Designing an antibody against a TetR family regulator

How can an antibody cover a greasy protein surface while accommodating the charged side chains and polar loops around it? That is the problem posed by this site on a TetR family transcriptional regulator from the Sinorhizobium/Ensifer group. All structures and binding effects here come from computed models of the complex, and none is measured.

Target sequence, possibly a single domain: MLRHYEQANTILPDGIKLLDEVFTEILTDKGLPRDCEAAARIATALFSIYLSGVRERDRLRQMVEVG

Starting antibody Fv: VH: EVQLVESGGGLVQPGGSLRLSCAASGFDLKYYNIHWVRQAPGKGLEWVASILPVFALKSYADSVKGRFTISADTSKNTAYLQMNSLRAEDTAVYYCARAEFDQESDNSLDQYIDYWGQGTLVTVSS VL: DIQMTQSPSSLSASVGDRVTITCRASQSISSSLAWYQQKPGKAPKLLIYSDSTLQSGVPSRFSGSRSGTDFTLTISSLQPEDFATYYCQQSGSSIGTLTFGQGTKVEIK

Numbering runs sequentially along each chain. Antibody residues are marked heavy or light, and unmarked residues belong to the target.

Initially, heavy F55 in CDR-H2 lies against the helical residues I16, L19, D20, F23, A43 and F47. Heavy L52, heavy L57, heavy F101 and light I95 also meet F47, while heavy Y31 hydrogen-bonds to D20. Each step mutates the template, meaning the best design so far, and is compared with it.

1. Is predicted binding tighter or looser after heavy F27Q/L52Y/E100R? Looser, so the template stays. Of the replaced residues, only heavy L52 in CDR-H2 had a steady contact, with F47. The variant has no reliable docked structure, so the loss cannot be traced to one mutation.

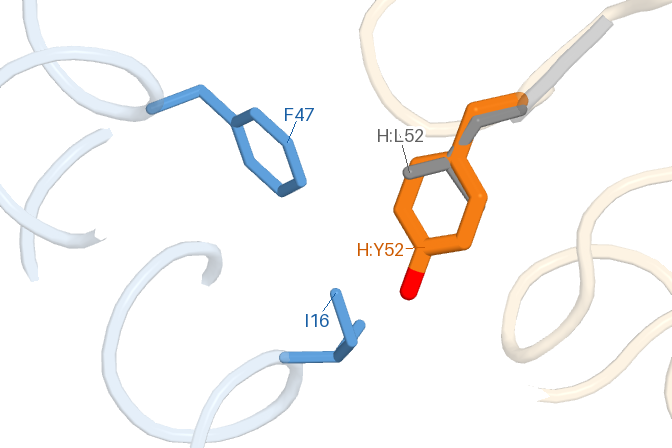
Heavy L52Y near I16 and F47, with the old side chain gray, the new one orange and target residues blue. Each close-up shows one of several predicted models, with close polar atoms joined by dashes; some don't hold up in repeat predictions, and the text doesn't count them.

2. In which direction does heavy F101Y/Q103I, in CDR-H3, push predicted binding? Nowhere much, and neither mutation is kept. The tyrosine preserves the contact with F47 and adds L12, while the isoleucine only grazes R3. The antibody shifts and heavy F55 leaves F47, so gains and losses may cancel.

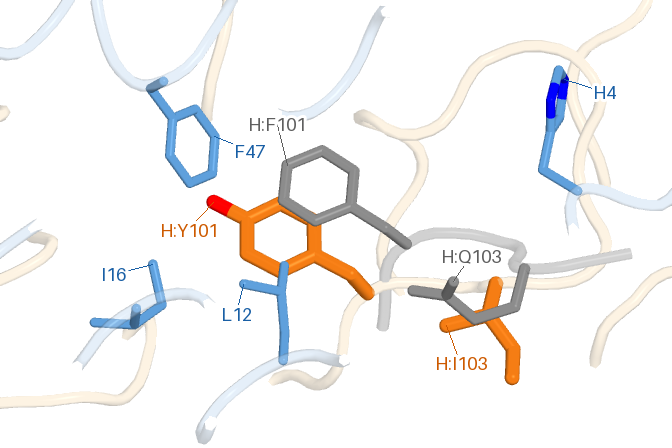
Heavy F101Y/Q103I with H4, L12, I16 and F47.

3. Is the heavy Y32R/S108Y version predicted to be a better binder than the template? No, they are on par, and the template stands. Heavy position 32 in CDR-H1 makes no lasting contact either way. In CDR-H3, the tyrosine rests on L51, which the serine only brushed, but this brings no evident advantage.

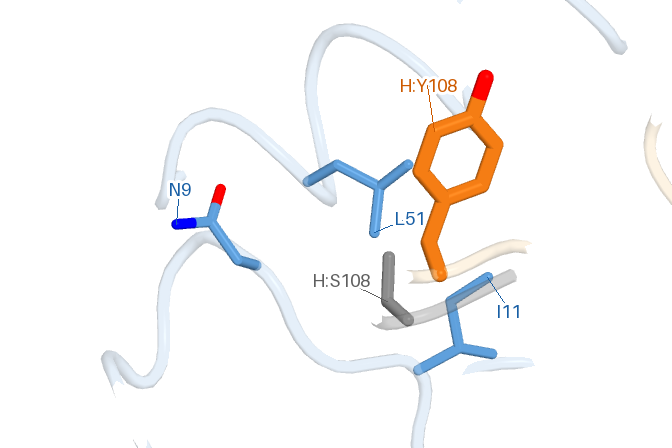
Heavy S108Y beside N9, I11 and L51.

4. What would you expect from heavy Y32I/F55S? Expect much weaker binding, so the pair is dropped. Heavy Y32 had no steady partner, whereas heavy F55 covered a largely hydrophobic patch that a small, polar serine could hardly fill. That is the likelier cause, although the mutations come together and yield no trustworthy pose.

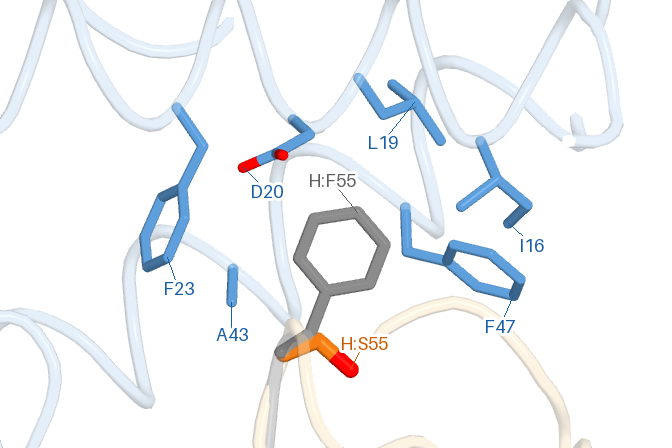
Heavy F55S among I16, L19, D20, F23, A43 and F47.

5. How does heavy A56P/Q103N affect the modelled bound state? It is stabilised, and this becomes the template. Neither original residue held the target. Now the CDR-H2 proline grazes R34, while the asparagine lies against T10 and hydrogen-bonds to the backbone of I11, a suitable job for an amide facing a loop. Heavy L57 gains A43 and heavy S108 gains N9, although heavy F55 loses D20. Either mutation could be responsible.

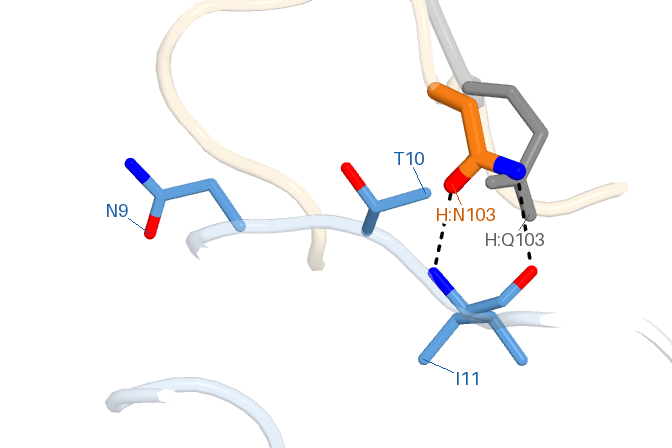
Heavy Q103N beside N9, T10 and I11.

6. Would the antibody be predicted to bind better or worse after heavy F55P/S108L? Far worse, and both are discarded. Heavy F55 had been covering L19, F23 and A43, with a backbone hydrogen bond to R34, while heavy S108 touched N9. No dependable pose emerges, but proline removes the aromatic ring and constrains the backbone, and either effect could hurt.

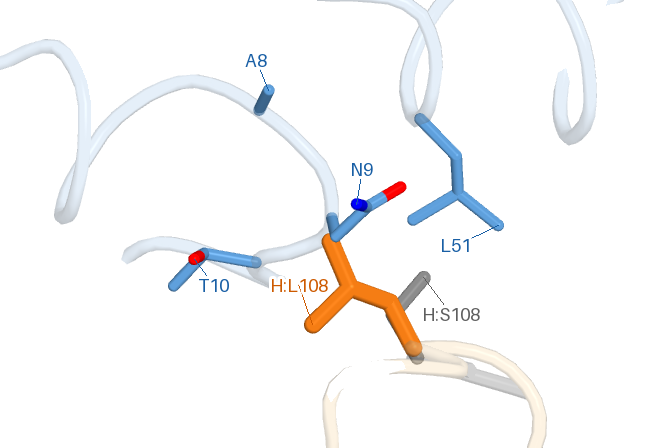
Heavy S108L near A8, N9, T10 and L51.

7. Does heavy E100Q/D102I make modelled binding tighter or looser? Tighter, and both are carried forward. Two CDR-H3 acids without steady partners become neutral residues that skim the target, the glutamine at T10 and L12, the isoleucine at N9 and T10. As the pose shifts, heavy N103 trades T10 and its I11 backbone bond for a hydrogen bond to R55, and heavy S108 leaves N9. Heavy F101 forms a backbone-to-backbone bond with I11, and heavy L109 reaches F47. Shedding charge may let the loop settle more favorably.

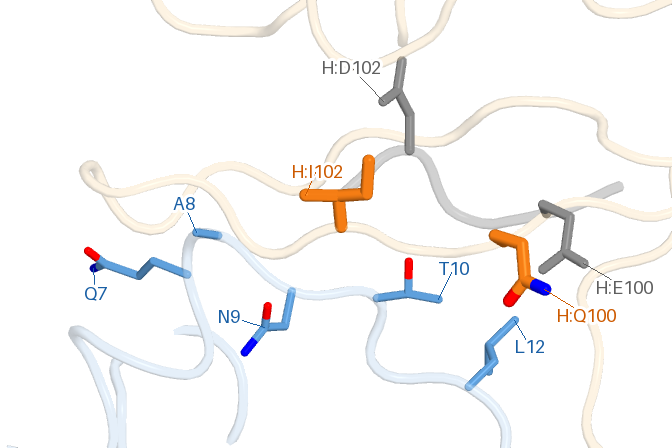
Heavy E100Q/D102I alongside Q7, A8, N9, T10 and L12.

8. Which way does heavy N33D/N103Q/S105G move predicted binding? It stays put, as does the template. Heavy positions 33 and 105 have no regular contact before or after. The longer glutamine retains L51 and the R55 hydrogen bond, gives up I11, and bonds to the L51 backbone, as heavy N107 now does too. Either amide seems workable here.

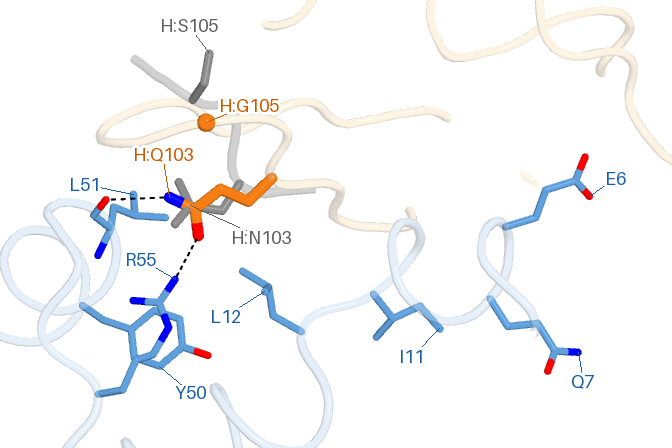
Heavy N103Q/S105G with target residues including I11, L51 and R55.

9. Is the heavy F55Y version a better binder than the template in the models? No, it is a far poorer one and is set aside. The only addition is a hydroxyl, yet no convincing pose remains. The phenylalanine sat against L19, F23 and A43, which probably offer neither room nor a hydrogen-bond partner for that group.

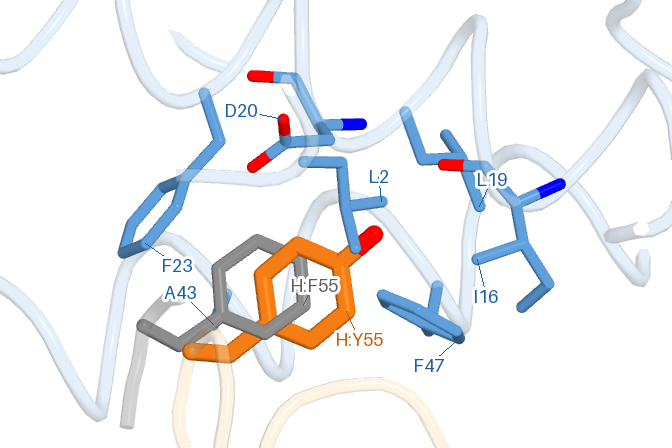
Heavy F55Y with target residues including L19, F23 and A43.

10. What should you expect if heavy V54E/I102T is applied? Expect much weaker binding, so neither is retained. The CDR-H2 valine lay against I16 and D20. Glutamate keeps the backbone bond to R34 but puts a negative charge beside D20, and the threonine loses the isoleucine's light touch on N9 and T10. In the shifted pose, heavy F55 exchanges A43 for D20 and F47, heavy K30 loses its salt bridge to D20, and heavy N103 releases R55. Charge repulsion is a plausible contributor.

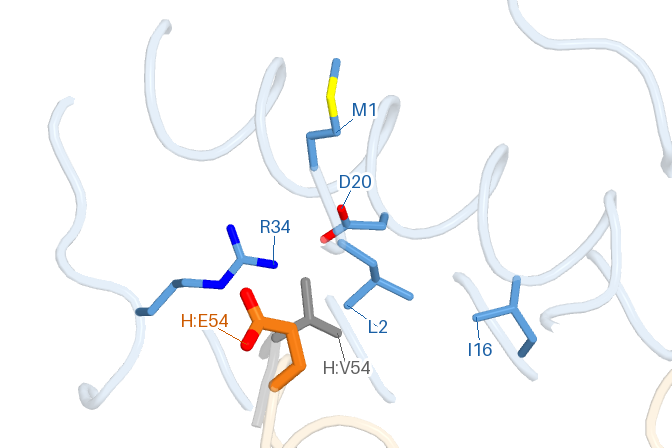
Heavy V54E near I16, D20 and R34.

11. How would you characterise the effect of heavy L57V on the predicted bound state? It is destabilised, and leucine stays. This CDR-H2 residue spanned A43, T44 and F47, whereas valine just grazes F47, presumably for lack of reach. The antibody shifts and heavy F101 loses its packing on I11 and F47. A hydrogen bond from heavy Y31 to D20 and contact between heavy L109 and Y50 apparently fail to compensate.

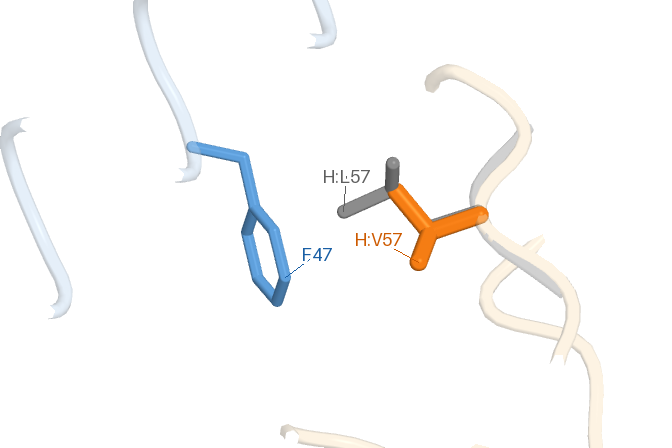
Heavy L57V beside F47.

12. Is binding expected to be better or worse after heavy Y31I? Worse, so the tyrosine remains. From CDR-H1 it covered I16, K17 and D20, while isoleucine meets only P13 and I16. A broad ring with a polar tip probably suits this partly charged surface better than a short hydrocarbon does.

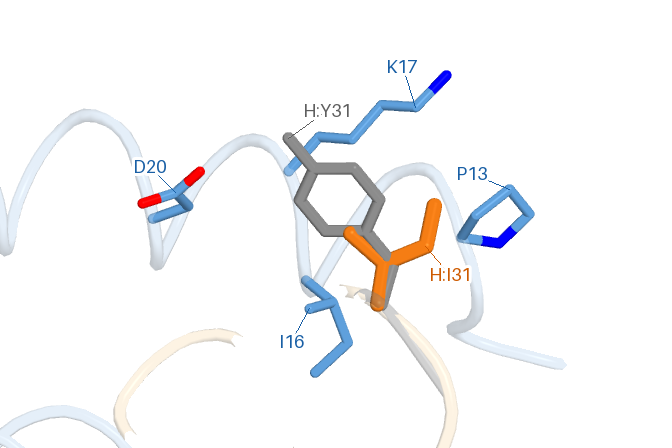
Heavy Y31I with P13, I16, K17 and D20.

13. Tighter or looser predicted binding after heavy K58R/D106P/S108V? Tighter, and all three enter the template. None of the old residues had a steady contact. The CDR-H2 arginine now forms a salt bridge with D35, the CDR-H3 proline brushes L51 and S52, and the valine stays unengaged. Heavy N107 gains a backbone bond with L51, while heavy K30 loses its bridge to D20. The new charge pair and a stiffer loop may both help, but their effects are not separated.

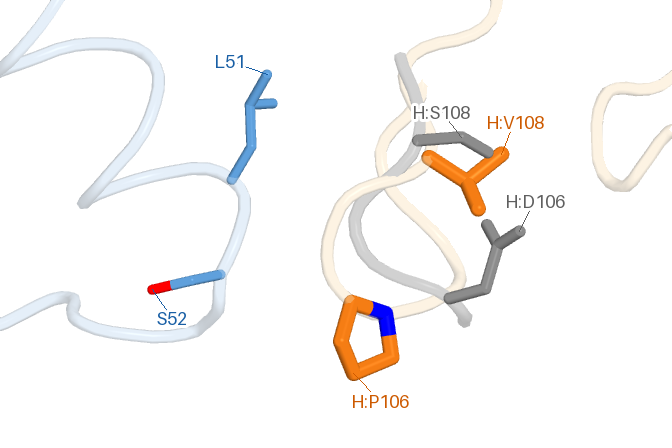
Heavy D106P/S108V near L51 and S52.

14. In which direction does heavy Y31K/F55Y/E104L push modelled binding? Sharply downward, leaving the template unchanged. Heavy Y31 had rested on I16 and K17, heavy F55 on L19, F23 and A43, and heavy E104 lightly on Y5 and N9. The variant has no credible pose. Heavy F55Y alone did similar damage in step 9, so this says little about its companions.

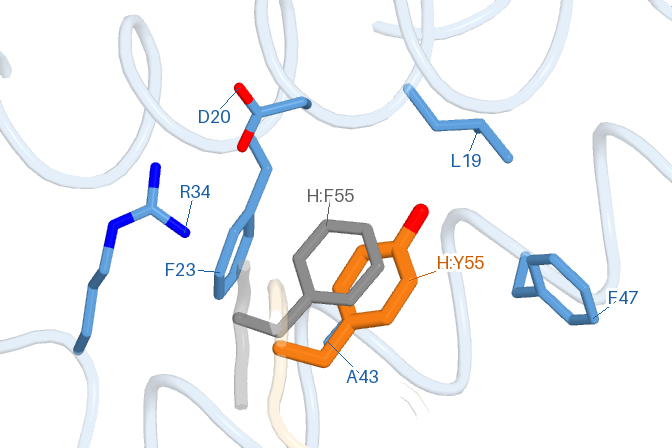
Heavy F55Y amid L19, D20, F23, R34, A43 and F47.

15. Is the heavy L52F version predicted to outperform the template? Yes, it is the better binder and becomes the template. Leucine here touched only I16, while phenylalanine spans I16 and F47, probably filling the hydrophobic space more fully. Heavy K30 regains D20, heavy V54 meets I16, and the heavy F55 backbone bonds to R34, although heavy F101 loses L12. Tyrosine at this position in step 1 came with other mutations, so the rings cannot be compared directly.

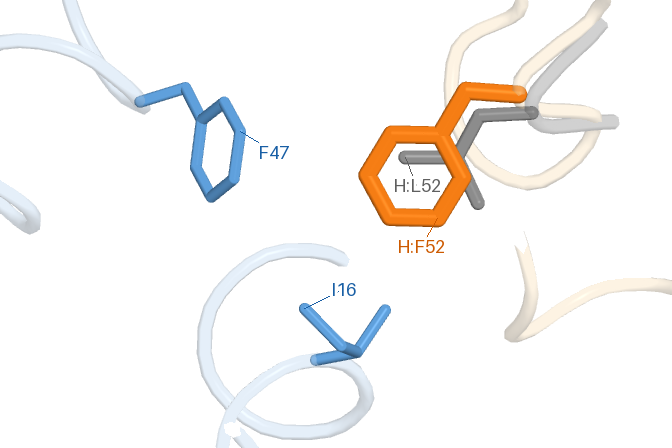
Heavy L52F with I16 and F47.

16. What would you expect from heavy S105G alone? Expect weaker binding, so serine is kept. Both residues merely skim L51, and glycine also brushes L2. Nearby, however, heavy N103 loses its bond to the L51 backbone and heavy E104 leaves N9. Glycine may loosen this CDR-H3 arrangement, a cost not apparent in step 8, where the template and accompanying mutations differed.

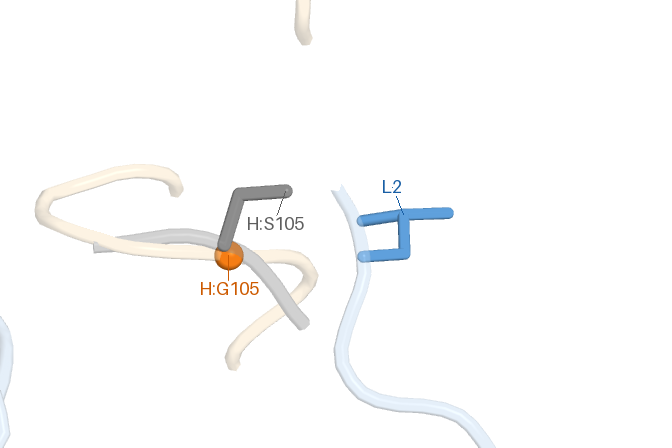
Heavy S105G near L2.

17. What does heavy L57R do to the computed bound state? It destabilises it, and the mutation is dropped. Leucine lay against A40 and A43, whereas arginine only grazes T44. Heavy F52 loses F47, and heavy F55 picks up F47 but loses L19 and its R34 bond. Together with step 11, this suggests that the spot needs both reach and nonpolar character.

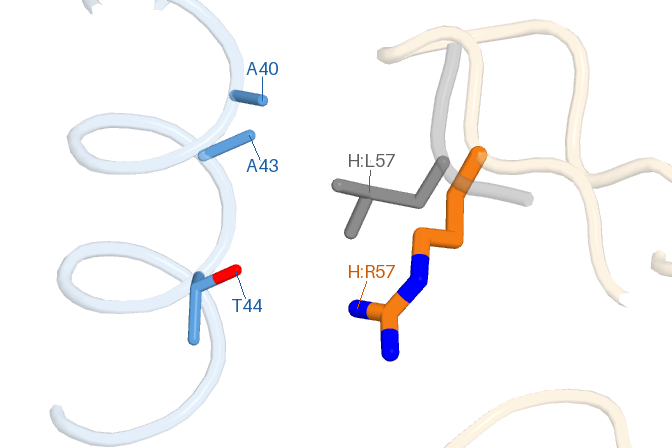
Heavy L57R near A40, A43 and T44.

The best design overall comes from step 15 and carries heavy L52F/A56P/K58R/E100Q/D102I/Q103N/D106P/S108V. It has a confidently modelled interface and is predicted to bind far better than the starting antibody.

Final sequence: VH: EVQLVESGGGLVQPGGSLRLSCAASGFDLKYYNIHWVRQAPGKGLEWVASIFPVFPLRSYADSVKGRFTISADTSKNTAYLQMNSLRAEDTAVYYCARAQFINESPNVLDQYIDYWGQGTLVTVSS VL: DIQMTQSPSSLSASVGDRVTITCRASQSISSSLAWYQQKPGKAPKLLIYSDSTLQSGVPSRFSGSRSGTDFTLTISSLQPEDFATYYCQQSGSSIGTLTFGQGTKVEIK

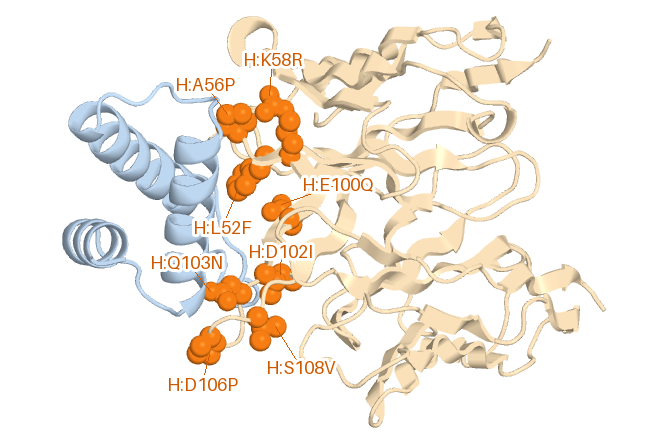
The final complex, with the target pale blue, the antibody pale orange and side chains that differ from the start as orange spheres.

What does this target want from a binder? The predictions favor a hydrophobic CDR-H2 against its helices: phenylalanine at heavy 55 for L19, F23 and A43, phenylalanine at heavy 52 for I16 and F47, and leucine at heavy 57 for A40 and A43. Heavy F101, heavy L109 and light I95 complete the cover of F47. Around this core, the models favor tyrosine at heavy 31, a small nonpolar residue at heavy 54, and positive side chains at heavy 30 and 58 facing D20 and D35. They also favor a less acidic CDR-H3 that hydrogen-bonds to the backbones of N9, I11 and L51, with an amide at heavy 103 reaching R55.

The predictions argue against replacing heavy F55, even with tyrosine, and against shortening or charging heavy L57. Glycine at heavy 105 is unfavorable in the final loop, and an acid at heavy 54, beside D20, is probably best avoided too.